A nanobody against an HPt domain-containing protein

A tyrosine, offering both an aromatic face and a hydrogen-bonding hydroxyl, stood out on the helical surface of the target, an HPt domain-containing protein from Bacteroidota. The site also held leucines, alanines, a methionine and several charged side chains.

The target sequence was: MDDKNNLIDLTYLNEISDGSNELIHDLIHLFFVQIPEYQAALNDLHDKKDWFNLGRMAHKAKAAILMVGMQELAQELKKLEENAKEEKNIHEYKEIIVKFVRDSNAAIKELQEIKNKL

The starting nanobody (VHH) was: QVQLVETGGGLVQPGGSLRLSCTASGFTSIALPMNWVRQAPGKGLEWLSGINHKGTKISYADSVKGRFTISRDNAKNTLYLQMNSLQPDDTAVYFCARDLLFKEEPEADDFDYWGQGTQVTVSS

All structures here were computed predictions, and the outcomes came from evaluating their interfaces, not from experiment. Residues are numbered sequentially along each chain, without an antibody scheme.

In the starting model, the binder's CDR3 placed Leu100 and Leu101 against target Tyr12, Ala63, Ala64 and Leu66, while its Glu107, Asp109 and Asp110 formed salt bridges with target Arg56. CDR1 met target Asp26 and Leu27, and CDR2 reached target Glu15 and Ile16. Each design was built on the current lead, initially this sequence.

S29M+L32Y+D110K was predicted to destabilize the complex severely. Binder Ser29 had grazed target Leu23, Leu32 had rested against target Leu27, and Asp110 had paired with target Arg56 and hydrogen-bonded to His59. The variant could not be placed reliably. A lysine facing that arginine would plausibly be repelled, although the three effects were inseparable.

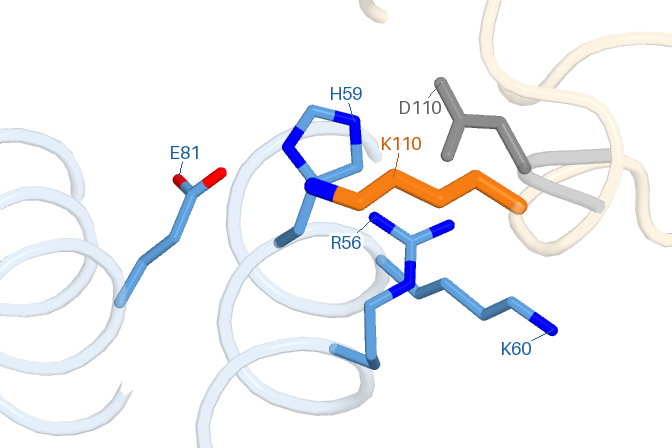
D110K overlaid on the earlier pose near target Arg56, His59, Lys60 and Glu81, with the old side chain gray, the new one orange and target residues blue. Here and below, any dashes link polar atoms that lie close in one sampled model; the text counts only contacts that most of the models share.

P33W+L101W+E107D also brought a large predicted destabilization, with no dependable binding geometry. Binder Leu101 had fitted against target Tyr12, Ala63 and Leu66, and binder Pro33 had skimmed the same tyrosine, so two tryptophans may have crowded that area. Shortening binder Glu107 could also have strained its salt bridge to target Arg56.

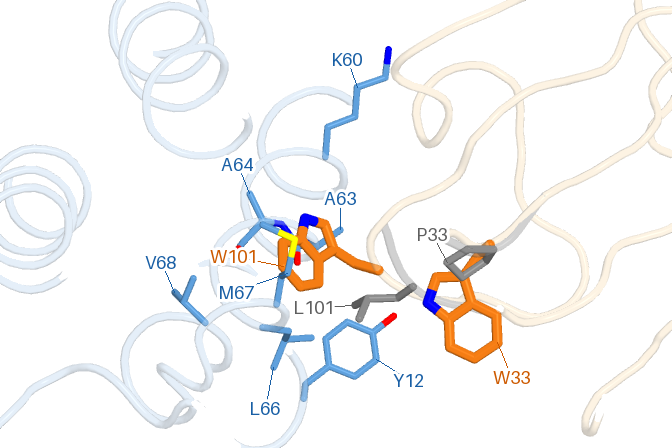
L101W and P33W overlaid on the earlier pose, with target residues including Tyr12, Ala63, Leu66 and Met67.

For L32W+R98N+L101F, the prediction was a much less stable complex. Two interface leucines of the binder became aromatic, and its Arg98, which had lain along target Leu30, was shortened. Poor steric fit seemed likely, but the pose was too uncertain to tell.

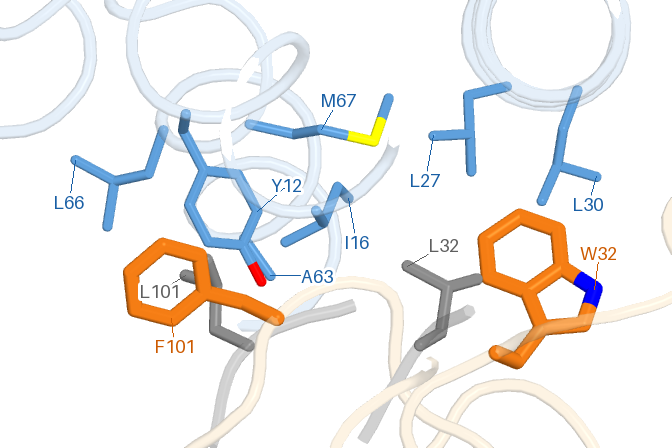
L101F and L32W, with target residues including Tyr12, Leu27, Ala63 and Leu66.

L32V+H53M+E107D strongly destabilized the modelled complex, leaving its arrangement unresolved. The shorter valine and aspartate may have fallen short of target Leu27 and Arg56, while methionine replaced the binder's His53 ring beside target Glu15 and Ile16.

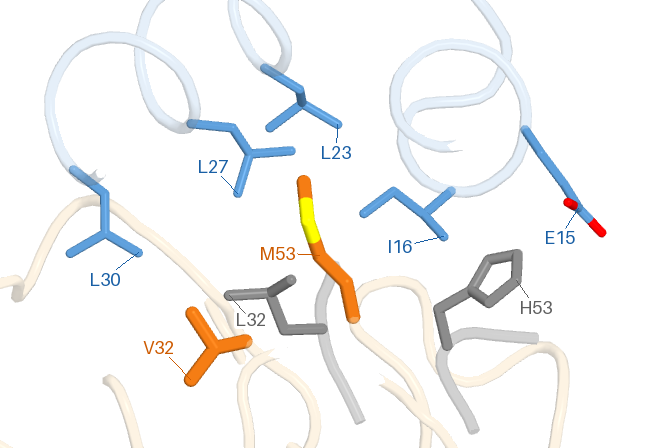
H53M and L32V beside target Glu15, Ile16, Leu23, Leu27 and Leu30.

A31L+L101F was predicted to destabilize the complex, so the starting sequence remained the current lead. Binder Leu31 pressed against target Leu23, which alanine had only brushed, and Phe101 added target Met67 to the leucine's former partners. However, binder Arg98 lost target Leu30, and binder Leu100 lost target Ala64. The larger side chains apparently gained contact at their neighbours' expense.

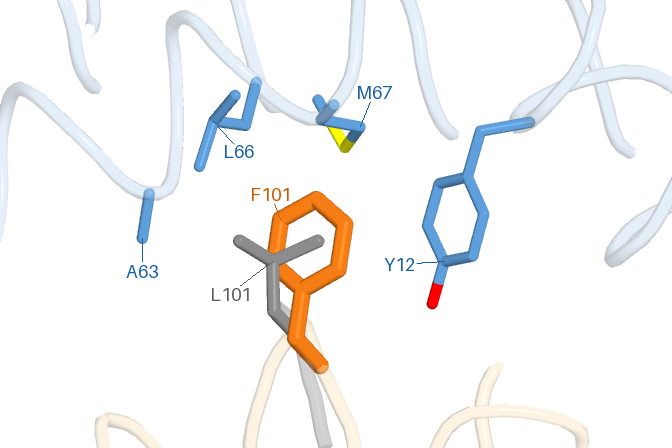
L101F among target Tyr12, Ala63, Leu66 and Met67.

I30R+A108L was predicted to stabilize the complex and became the current lead. Neither original residue had held a steady target contact. Arg30 in CDR1 now lay against target Leu23, presumably through its aliphatic stem, while Leu108 in CDR3 remained unengaged. Binder His53 lost target Glu15, and binder Glu107 came near the similarly charged target Glu81. The arginine contact was a plausible source of the gain, but was never tested alone.

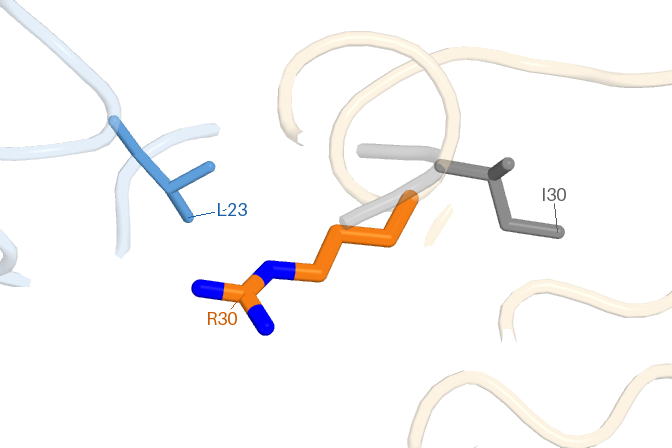
I30R beside target Leu23.

With L32W+D109Y+F111W, computed stability fell sharply, and no trustworthy pose emerged. Binder Asp109 had formed a salt bridge with target Arg56, touched His59 and, like binder Phe111, made a backbone hydrogen bond with target Lys60. Tyrosine removed a charge suited to this basic patch, while the tryptophans added bulk there and at the contact with target Leu27.

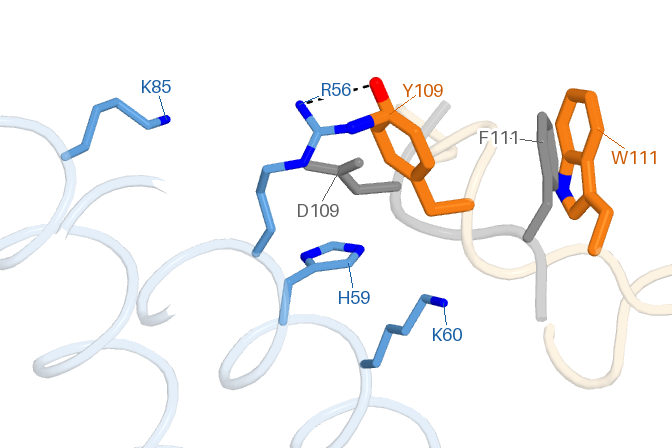
D109Y and F111W near target Arg56, His59, Lys60 and Lys85.

T56S+F102W+K103H stabilized the predicted complex, and all three substitutions were carried forward. In the binder, position 56 still had no steady contact, Trp102 grazed target Tyr12 as phenylalanine had, and His103 gave up the lysine's faint contact with target His59. Nearby, binder Leu101 gained target Met67, suggesting an indirect benefit through the way CDR3 settled.

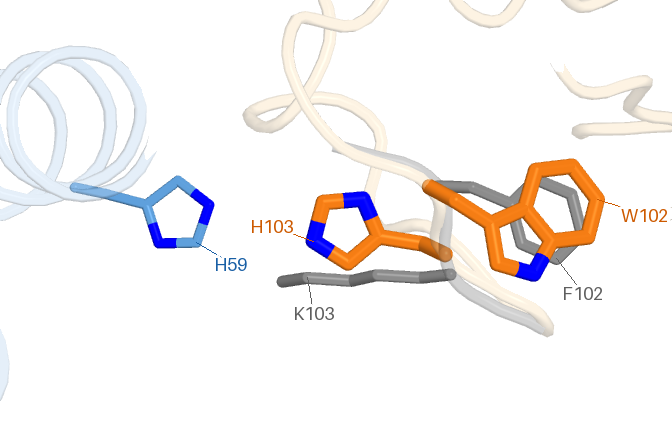
F102W and K103H, shown with target His59.

D110N alone was predicted to destabilize the complex. Both aspartate and asparagine hydrogen-bonded to target His59, so the direct contacts did not explain the difference. The starting salt bridge was already absent in the current lead, but a negative charge probably still suited the neighbourhood of target Arg56 and Lys60.

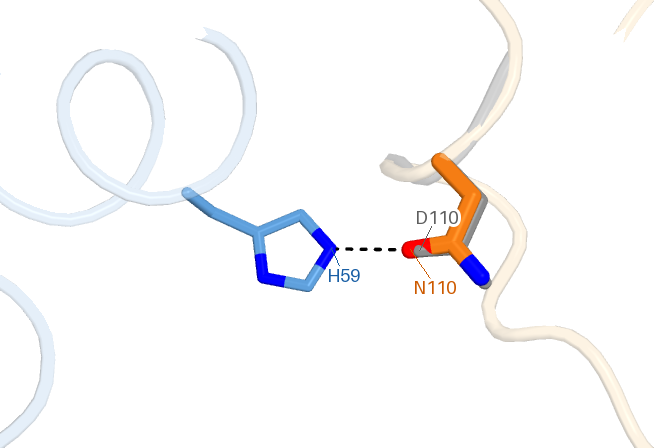
D110N beside target His59.

A31L, now on its own, caused a large predicted destabilization. In the current lead, binder Ala31 already sat against target Leu23 and Leu27. Leucine kept both partners, but neighbouring binder Leu32 lost its hold on target Leu27, as though the extra volume had wedged that part of CDR1 away.

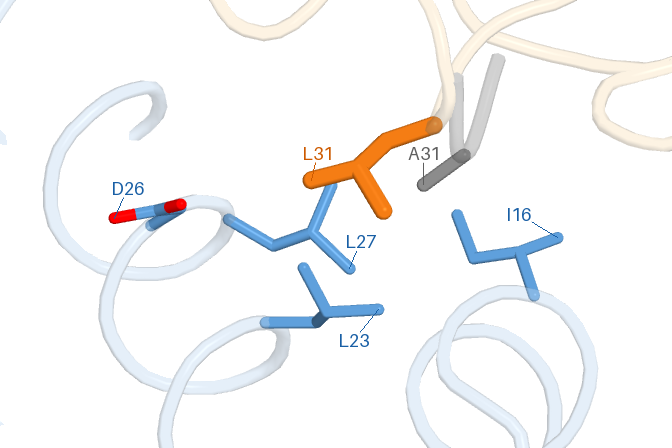
A31L among target Ile16, Leu23, Asp26 and Leu27.

T28K+P33Y+R98Q was expected to destabilize the complex greatly. Binder Thr28 had nestled against target Asp26 and Leu27, whereas binder Pro33 had only skimmed target Tyr12, and binder Arg98 target Leu30 and Gln34. Losing the compact threonine or the proline's rigidity might have disturbed CDR1, but without a credible pose the cause stayed open.

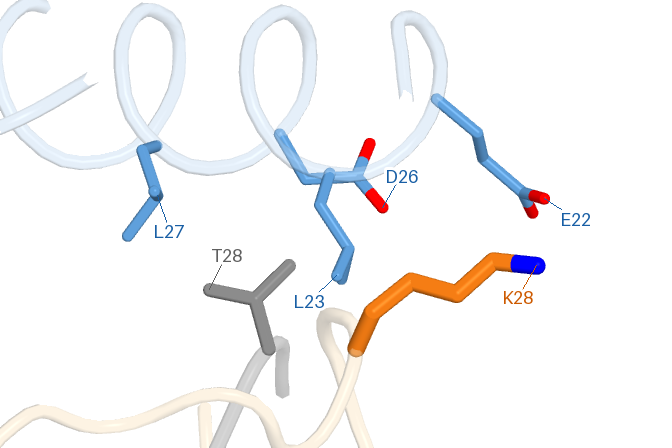
T28K overlaid on the earlier pose near target Glu22, Leu23, Asp26 and Leu27.

D99G was predicted to stabilize the complex and joined the current lead. Neither residue at this CDR3 position made a steady target contact, so the interface offered no direct explanation. Glycine may have eased the backbone leading into binder Leu100 and Leu101, or removed an awkwardly placed charge.

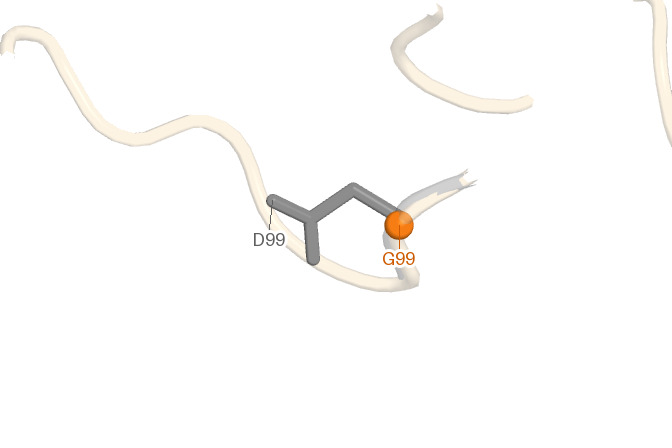
D99G, with no target residue close enough to be drawn.

A31V+L100F+D112E markedly destabilized the computed complex. Binder Val31 kept alanine's contacts with target Ile16, Leu23 and Leu27. Phe100 retained the leucine's interactions and also reached target Leu30 and Gln34. Glu112 kept the hydrogen bond to target Gln34, adding another to Tyr38 and a salt bridge to Lys60. Meanwhile, binder Phe27 moved from target Glu22 and Leu23 to Leu30. That shift suggested that the added bulk displaced CDR1, at a cost the new contacts could not repay.

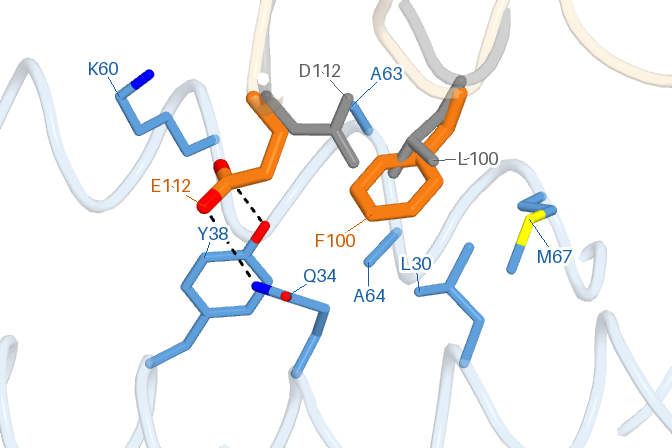
L100F and D112E, with target residues including Leu30, Gln34, Tyr38 and Lys60.

For T28F+L32N+L101Y, the predicted destabilization was severe, and the binder's placement became uncertain. Binder Thr28 and Leu32 had both covered target Leu27, a nonpolar partner poorly suited to asparagine. Tyrosine at binder position 101 introduced a ring and a hydroxyl where leucine had met target Tyr12, Ala63, Leu66 and Met67. Any of the three could have contributed.

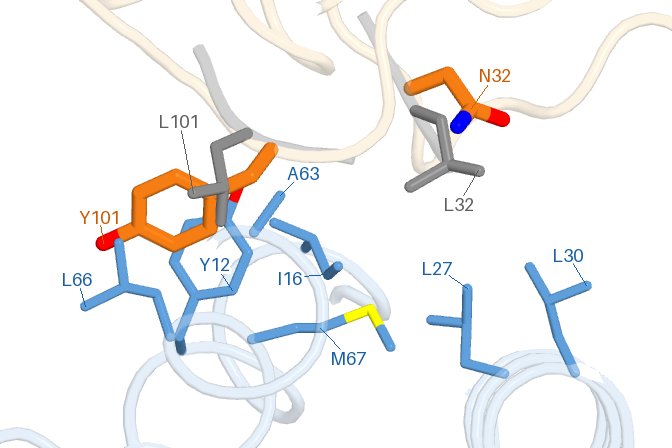
L101Y and L32N, with target residues including Tyr12, Leu27, Leu66 and Met67.

D109E+F111Y was predicted to destabilize the complex. Binder Glu109 preserved the contacts with target Arg56 and His59, including the salt bridge, and Tyr111 kept the backbone hydrogen bond with target Lys60. Binder Leu100, however, lost target Met67, hinting that even conservative substitutions could shift the hydrophobic part of CDR3.

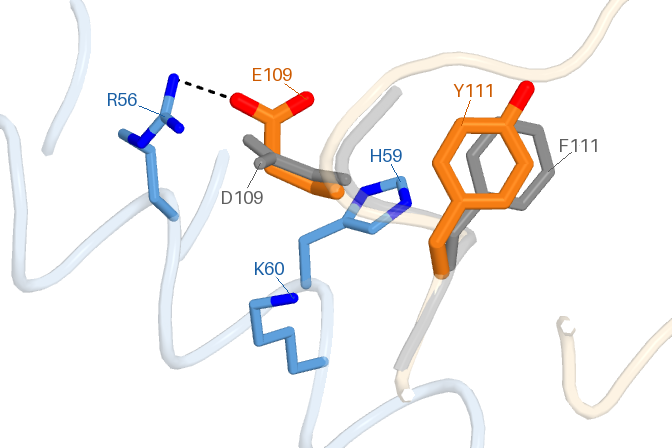
D109E and F111Y near target Arg56, His59 and Lys60.

The best design overall carried I30R+T56S+D99G+F102W+K103H+A108L. Its interface was modelled confidently, and its complex was predicted to be far more stable than the starting one.

Its sequence was: QVQLVETGGGLVQPGGSLRLSCTASGFTSRALPMNWVRQAPGKGLEWLSGINHKGSKISYADSVKGRFTISRDNAKNTLYLQMNSLQPDDTAVYFCARGLLWHEEPELDDFDYWGQGTQVTVSS

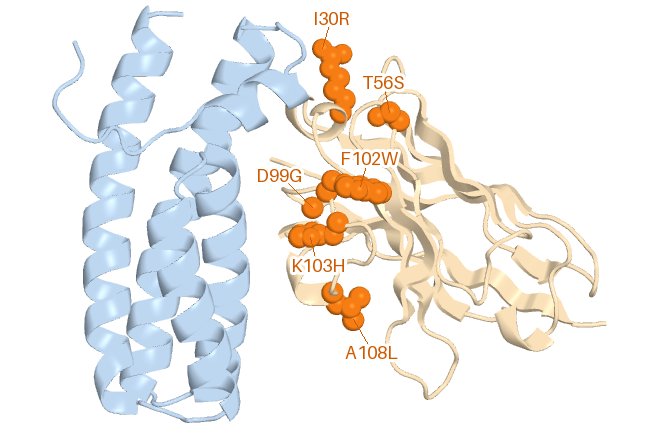
The whole final complex, with the target pale blue, the binder pale orange and side chains that differ from the start as orange spheres.

Against this target, the predictions favored leucines at binder positions 100 and 101, covering target Tyr12, Ala63, Ala64, Leu66 and Met67, with a backbone hydrogen bond from Leu100 to the tyrosine. They also favored binder aspartates at 109, 110 and 112, facing target Arg56, His59 and Gln34 respectively, with the binder's Phe111 backbone engaging target Lys60. The nonpolar patch of target Ile16, Leu23 and Leu27 was best served by binder Phe27, Thr28, a small Ala31, Leu32 and His53.

The clearest things to avoid, each tested alone, were leucine at binder position 31 and neutral asparagine at 110. Designs that replaced binder Leu32 or put aromatics at 100 or 101 also fared worse, though always alongside other substitutions. The predicted gains came from keeping the main contact residues and adjusting positions around them, none of which held a steady target contact in the final model.